Engineer: The target is a carrier domain-containing protein. Its site is a mostly helical surface, with a nonpolar patch bordered by acidic residues, and our binder is a 67-residue minibinder.

Target sequence: MTAPLPDALDDLVLRHVAAALGIAPADVDPTGDLAGLGLGSVQVLALLGDLEDALGVDLDPEAVVDNPTPRALAEHLRSVVDVPGTAA

Starting binder: SERRIDFREIVRRLARRRGTRMPPDKSIDALVQRVEEFERKGGPSGDEWFSFFLKLIKLIKDAVDNN

Structure prediction before any mutation:
Amino acid sequence: MTAPLPDALDDLVLRHVAAALGIAPADVDPTGDLAGLGLGSVQVLALLGDLEDALGVDLDPEAVVDNPTPRALAEHLRSVVDVPGTAA
Amino acid sequence: SERRIDFREIVRRLARRRGTRMPPDKSIDALVQRVEEFERKGGPSGDEWFSFFLKLIKLIKDAVDNN
């Protein structure tokens, strides 16, 4: 996968959330809190690890507190991945 | 198609990220036992989910950092 587009990050998060819940990605509410969607805390830690592996980044698990929905988490991932090298 | 969450892998990733040693197996087993017992009792939902999430992270980080 090349550098992800913004929509690609939303889709990536939705697919991982859906896999953890055992439902289709289209059935995941991107604005619902992860807790409200039925994910347990350990499932969320595992999900973050999977996202780290998929994106090649390190993620602070505390970021879920500030980004508690799939949409917010995807936005946070965009900021982490979109850290360009130093401008010359 | 039921997936088993590997709590040991979660701990290993966090220890690697912090640059510390893995906790002893006994410490990891104790953490797993506490999490499983909490989930058996109904687990956190709604308003207390984030409080439990932060406590879980702290317990894992303390085990990793004090190892």
């Amino acid at each position: 996968m090349t550098a992800p587009l913004p929509d690609a990050l939303d889709d990536l998060v939705l697919r991982h959330v859906a896999a953890a819940l055992g439902i289709a990605p289209a059935d995941v509410d991107p604005t619902g809190d992860l807790a409200g969607l039925g994910l347990g805390s350990v499932q969320v830690l595992a999900l973050l690890g999977d996202l780290e592996d998929a994106l090649g980044v390190d993620l602070d698990p505390e970021a879920v507190v500030d980004n508690p929905t799939p949409r917010a988490l995807a936005e946070h991932l965009r900021s982490v991945v979109d850290v360009p090298g130093t401008a010359a | 198609s039921e997936r088993r969450i590997d709590f040991r892998e979660i701990v290993r990733r966090l220890a690697r990220r912090r640059g510390t040693r893995m906790p002893p197996d006994k410490s990891i087993d104790a953490l797993v036992q506490r999490v499983e017992e909490f989930e058996r009792k109904g687990g956190p939902s709604g308003d207390e989910w984030f409080s439990f999430f932060l406590k879980l992270i702290k317990l894992i980080k303390d085990a990793v950092d004090n190892n």

Analyst: The structures are models, so every effect on binding described here is a prediction rather than a measurement. The binder meets the site with helices 1 and 3.

Engineer: Take Asp6Leu + Arg17Lys, in binder helix 1. Asp6 has no stable contact, while Arg17 forms a salt bridge with target Glu52. What happens?

Analyst: The design is predicted to bind better and becomes the current lead. Leu6 rests on target Val42, and Lys17 keeps the bridge. Binder Arg13 shifts its hydrogen bond from the backbone of target Gly49 to that of Ala46, and binder Ile57 reaches target Leu45. Covering a nonpolar valine plausibly helps, though neither mutation is isolated.

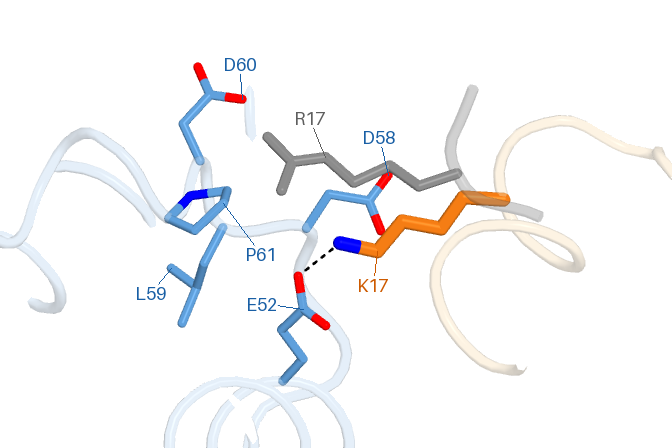
Arg17Lys, with the old side chain gray, the new one orange, and target residues including Glu52 and Asp58 blue. Each close-up shows one of several predicted models, with close polar atoms joined by dashes; some don't hold up in repeat predictions, and the text doesn't count them.

Engineer: What about Phe53Tyr in helix 3? Phe53 lies against target Ser41, Val44, Leu45, Pro61 and Val64.

Analyst: It is about level by the score, so the current lead stays. Tyrosine keeps those contacts and hydrogen-bonds to the backbone of target Pro61, perhaps only repaying the cost of taking its hydroxyl out of water.

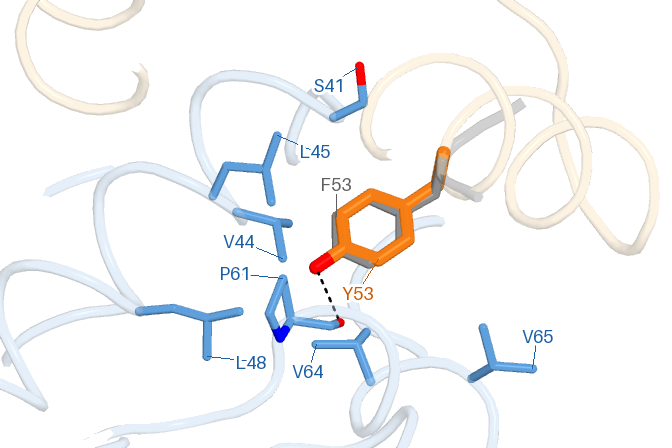
Phe53Tyr among target Val44, Leu45, Pro61 and Val64.

Engineer: And Phe7Trp + Phe53Ala? Phe7, in helix 1, touches target Val42, and Phe53 covers the patch around target Val44.

Analyst: That is expected to be a much weaker binder, and it cannot be placed reliably on the target. Alanine probably leaves a hollow where the ring sits, although the bulky tryptophan may contribute.

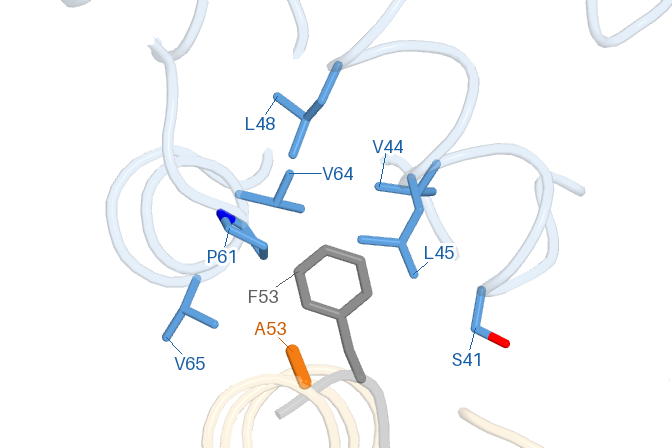
Phe53Ala with target Val44, Leu45, Pro61 and Val64.

Engineer: Binder Phe52, in helix 3, touches target Ser41. How does Phe52Gln fare?

Analyst: Predicted binding is essentially unchanged, and the current lead keeps Phe52. Glutamine makes no lasting contact, which suggests that the ring's contact with the serine is worth little.

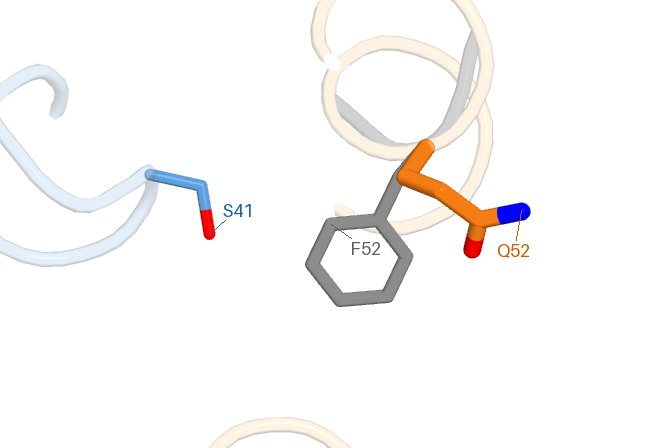
Phe52Gln beside target Ser41.

Engineer: Consider Phe53Ser + Ile57Met. Phe53 sits on the nonpolar patch, and Ile57, a turn along helix 3, meets target Leu45, Pro61 and Glu62.

Analyst: The pair is predicted to destabilize the complex greatly, leaving no dependable binding arrangement. A small polar serine seems a poor substitute for the ring, but its effect cannot be separated from methionine's.

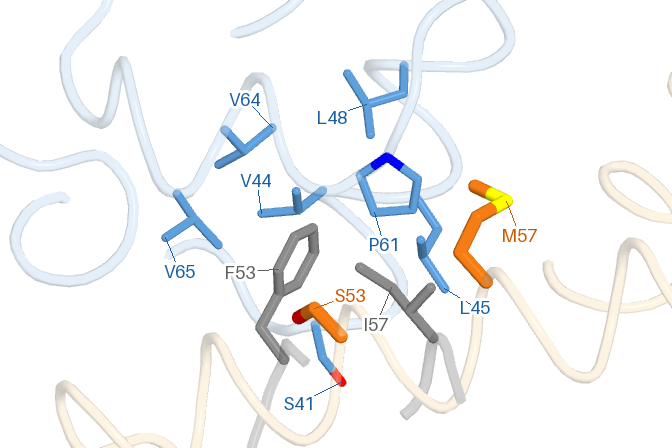
Phe53Ser + Ile57Met near target Val44, Leu45, Pro61 and Val64.

Engineer: What does Leu54Ile do? Leu54, in helix 3, leans on target Glu62 and Val65.

Analyst: The design is comparable by the score and is not carried forward. Isoleucine touches the same residues, so either branching pattern appears to fit.

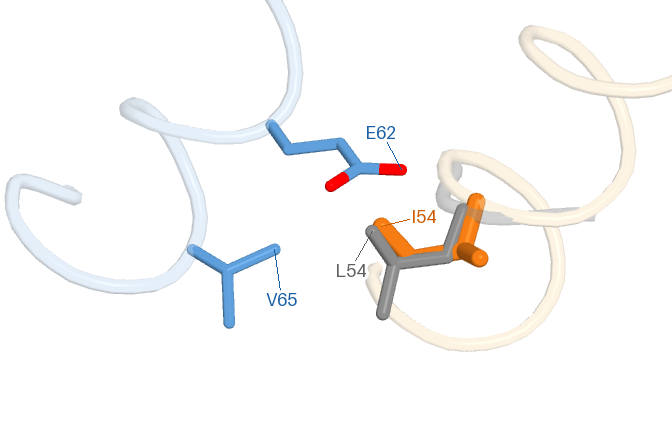
Leu54Ile next to target Glu62 and Val65.

Engineer: How about Leu56Trp + Ile57Arg, on the same helix? Leu56 contacts target Ser41, Val42 and Leu45, while Ile57 contacts target Leu45, Pro61 and Glu62.

Analyst: It is predicted to bind far worse, and its position is too uncertain to assign contacts. Tryptophan may crowd the interface, and arginine may bring charge onto nonpolar surface despite the nearby glutamate.

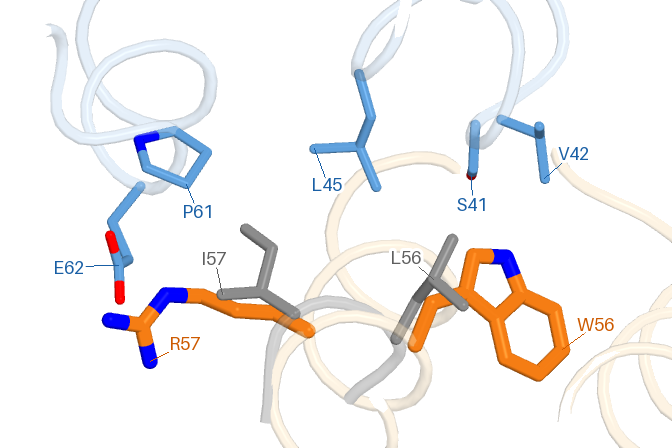
Leu56Trp + Ile57Arg laid onto the earlier design's pose, with target Ser41, Val42, Leu45, Pro61 and Glu62.

Engineer: Back in helix 1, Leu6 rests on target Val42. What follows from Leu6His?

Analyst: The design is expected to be a weaker binder. His6 lies against target Ala46 instead, while binder Val35 picks up target Val42. The more polar histidine probably covers this nonpolar spot less well than leucine.

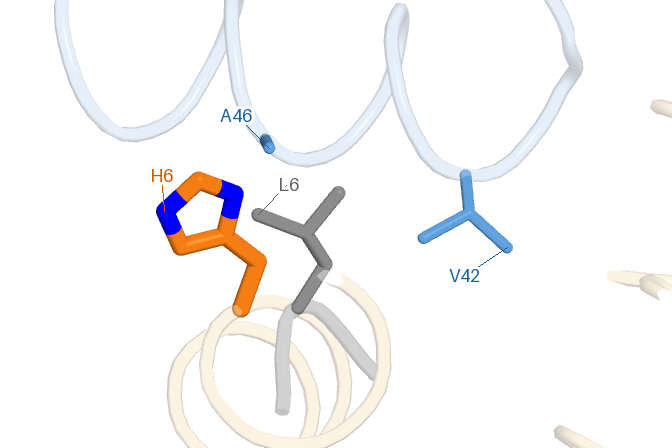
Leu6His with target Val42 and Ala46.

Engineer: And Leu6Tyr + Phe53Ile, changing the leucine on target Val42 and the ring between target Leu45 and Val64?

Analyst: That is far inferior by the score, with no trustworthy placement. Isoleucine is nonpolar but may not fill the space of a flat ring. Tyrosine at position 6 could also be responsible.

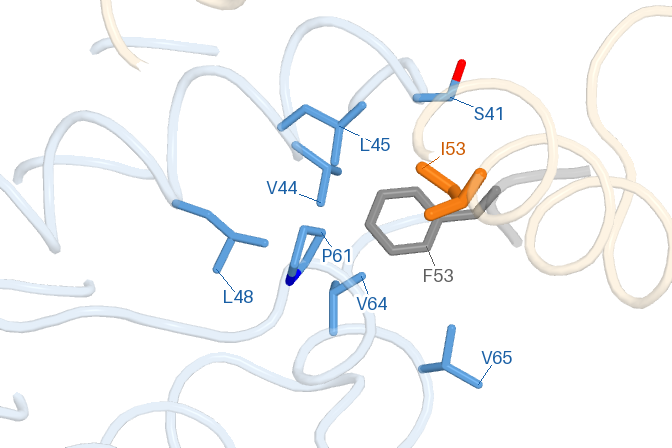
Phe53Ile amid target Val44, Leu45, Pro61 and Val64.

Engineer: Binder Phe7 also touches target Val42. What is the prediction for Phe7Leu?

Analyst: It is expected to be a much stronger binder and becomes the current lead, with Leu6 and Lys17 retained. Leu7 still touches target Val42, and binder Leu6 now reaches target Gln43. The smaller side chain may let helix 1 settle more snugly, though the contacts hardly explain so large a gain.

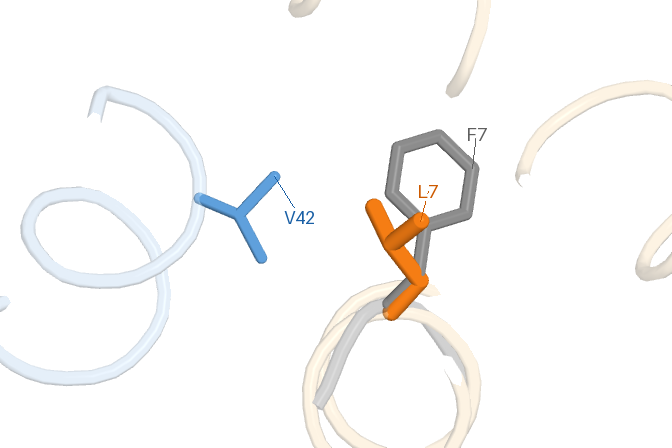
Phe7Leu beside target Val42.

Engineer: From there, what of Leu7Met + Leu56Phe? Both leucines touch target Val42, and Leu56 also meets target Ser41 and Leu45.

Analyst: Predicted binding is about the same, so both leucines stay. Met7 keeps target Val42, and Phe56 keeps target Val42 and Leu45 but not Ser41. Binder Val35 gains target Val42, while binder Phe53 loses target Pro61. These nonpolar swaps seem to trade contacts evenly.

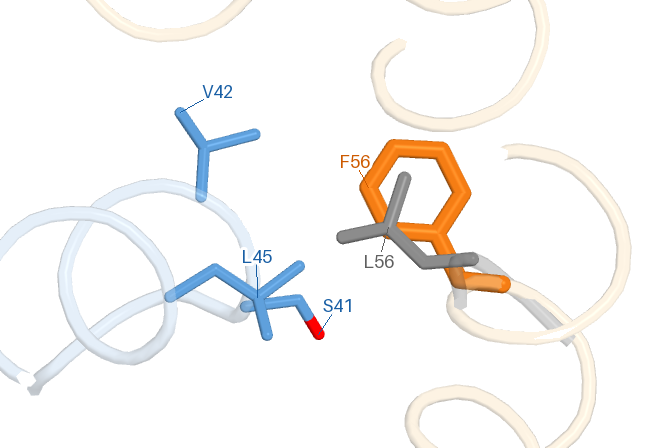
Leu56Phe with target Ser41, Val42 and Leu45.

Engineer: How does Leu6Trp + Leu56Gln compare? Leu6 now spans target Val42, Gln43 and Ala46, and Leu56 spans target Ser41, Val42 and Leu45.

Analyst: It is predicted to destabilize the complex severely. Trp6 keeps the same partners, but Gln56 only grazes its own, and binder Phe52 leaves target Ser41. Lost nonpolar packing at position 56 is a likely cause, although tryptophan may share the blame.

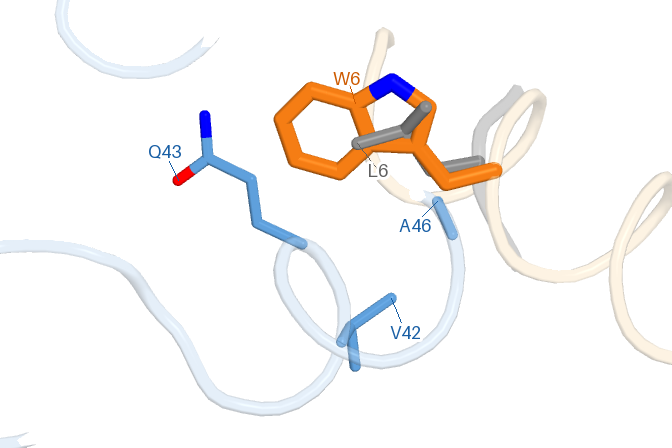
Leu6Trp near target Val42, Gln43 and Ala46.

Engineer: Take Arg3Leu + Lys61Arg. Arg3, in helix 1, just brushes target Val42, and Lys61, in helix 3, scarcely reaches target Glu62.

Analyst: The design ties by the score, and the current lead stands. Leu3 settles on target Val42, and binder Arg61 forms salt bridges with target Asp60 and Glu62. These contacts may be too exposed to water to add much.

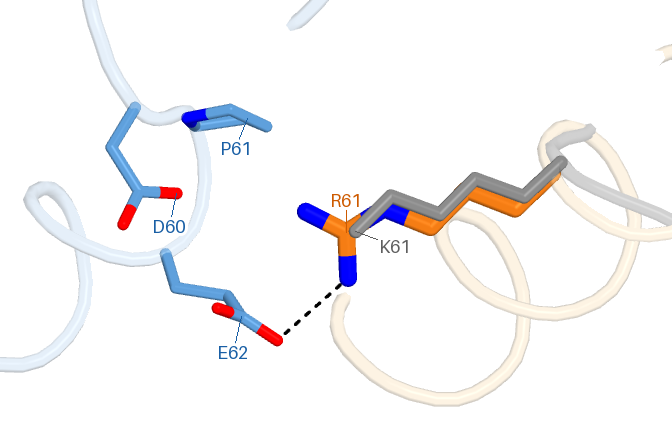
Lys61Arg with target Asp60, Pro61 and Glu62.

Engineer: What about Lys17Arg + Leu54Tyr? In the current lead, Lys17 pairs with target Glu52 and Asp58, and Leu54 touches target Glu62 and Val65.

Analyst: It is predicted to bind worse. Both new residues keep the same partners, so the contacts do not explain the drop. One or both larger side chains may fit less comfortably.

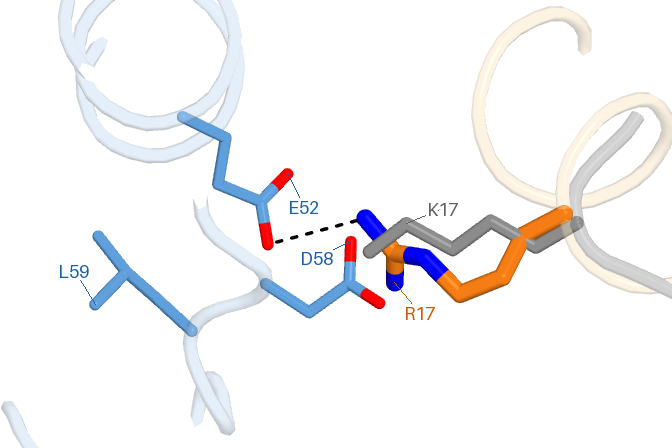
Lys17Arg near target Glu52, Asp58 and Leu59.

Engineer: And Lys17Asn + Phe52Ile? Lys17 bridges those same acids, while Phe52 touches target Ser41.

Analyst: This is expected to be a far weaker binder. Asn17 hardly reaches the acids, and Ile52 has no persistent contact. Since glutamine is tolerated at position 52 in an earlier design, the lost salt bridges are the likelier cause, though isoleucine is not tested alone.

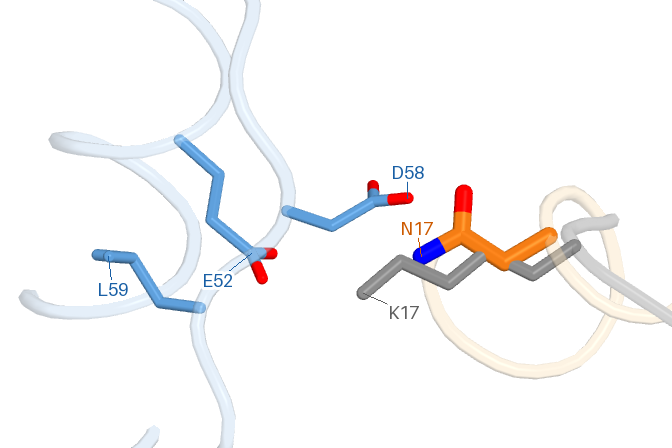
Lys17Asn with target Glu52, Asp58 and Leu59.

Engineer: Trp49, in binder helix 3, lies against target Ala35, Gly40, Ser41 and Val44 and hydrogen-bonds to the backbone of target Leu39. What does Trp49Asn do?

Analyst: The mutation is predicted to destabilize the complex greatly. Asn49 makes no stable contact, and binder Phe50 and Phe53 lose target Pro68 and Pro61, respectively. A new hydrogen bond from binder Lys17 to the backbone of target Leu59 does not compensate. The large indole ring probably anchors this end of the helix.

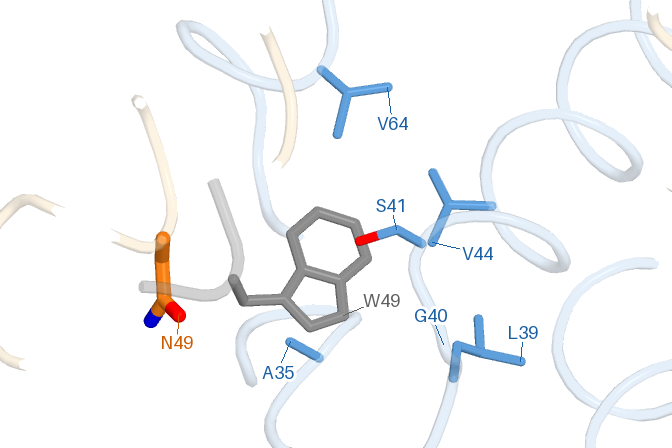
Trp49Asn among target Ala35, Leu39, Gly40, Ser41 and Val44.

Engineer: How about Ile10Met? Ile10, in helix 1, sits on target Val42, Leu45 and Ala46.

Analyst: By the score it is far inferior. Met10 keeps target Leu45 and Ala46 but loses Val42. Binder Leu6 loses target Gln43, and binder Arg13 moves its hydrogen bond back to target Gly49, although binder Trp49 gains target Val64. Compact, branched isoleucine may seat helix 1 in a way flexible methionine cannot.

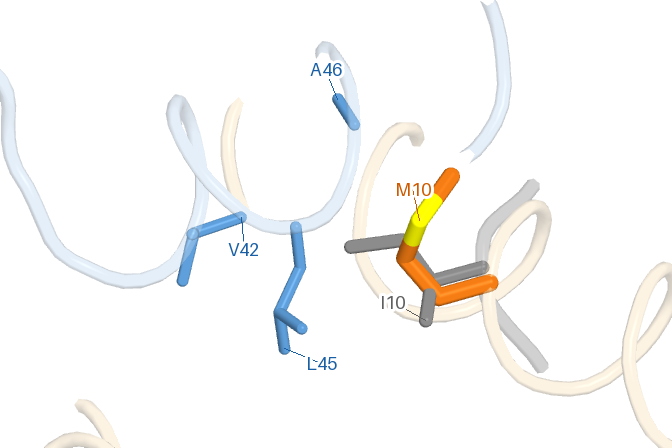
Ile10Met beside target Val42, Leu45 and Ala46.

Engineer: Consider Arg13Asp + Trp49Tyr. Arg13, in helix 1, bonds to the backbone of target Ala46, touches Gly49 and forms salt bridges with Asp50 and Asp53. Binder Trp49 lies along the target's Leu39 loop.

Analyst: The design is predicted to bind much worse. Asp13 holds no contact, and Tyr49 keeps only target Ala35 and Ser41, without the hydrogen bond. Repulsion from the target's acids and reduced ring coverage could both contribute.

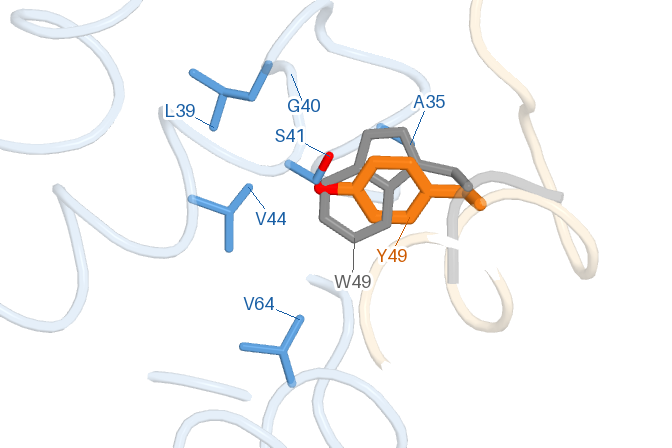
Trp49Tyr with target Ala35, Leu39, Gly40, Ser41 and Val44.

Engineer: What happens with Arg34Ile + Phe53Tyr? Arg34, in helix 2, has no regular target contact, and Phe53 covers target Ser41, Val44, Leu45, Pro61 and Val64.

Analyst: The pair is predicted to stabilize the complex, and this becomes the current lead. Tyr53 keeps those contacts and hydrogen-bonds to the backbone of target Pro61, while Ile34 stays off the target. Binder Val35 gains target Val42 as binder Leu56 loses it. Phe53Tyr alone is neutral in an earlier design, so Ile34 may help by adjusting helix 2, or tyrosine may suit the newer background. The contacts do not settle which.

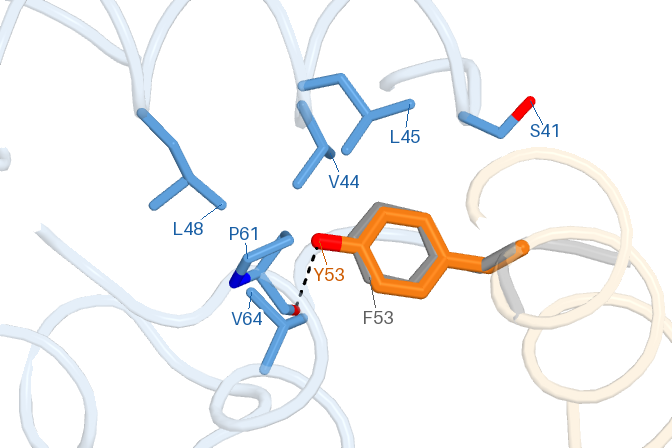
Phe53Tyr surrounded by target Ser41, Val44, Leu45, Pro61 and Val64.

Engineer: Which design ranks highest overall?

Analyst: That one, carrying Asp6Leu + Phe7Leu + Arg17Lys + Arg34Ile + Phe53Tyr. It is expected to be a much stronger binder than the start, and its interface is modeled with confidence.

Final binder: SERRILLREIVRRLARKRGTRMPPDKSIDALVQIVEEFERKGGPSGDEWFSFYLKLIKLIKDAVDNN

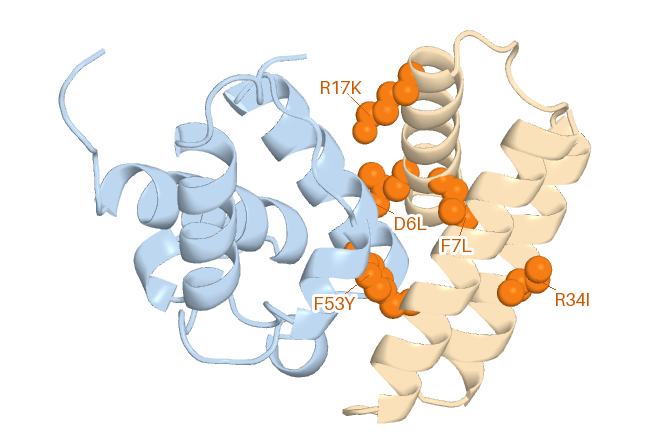
The whole final complex, with the target pale blue, the binder pale orange, and side chains that differ from the start as orange spheres.

Engineer: So what does this target want from a binder?

Analyst: The predictions favor a closely fitted nonpolar core flanked by positive charge. On binder helix 3, that means tryptophan at 49 against the target's Leu39 loop, phenylalanine or tyrosine at 53, and nonpolar residues at 56 and 57. On helix 1, they favor leucines at 6 and 7 and isoleucine at 10 around target Val42, with binder Arg13 and Lys17 facing the target's acids. Binder positions 52 and 54 tolerate some substitutions, and added contacts from 3 and 61 bring no predicted gain.

They argue against shrinking binder Trp49 and against histidine at 6, phenylalanine at 7 or methionine at 10. Less certainly, because the evidence comes from paired mutations, they disfavor removing the ring at 53, putting polar or charged residues at 56 or 57, and giving up the positive charge at 13 or 17.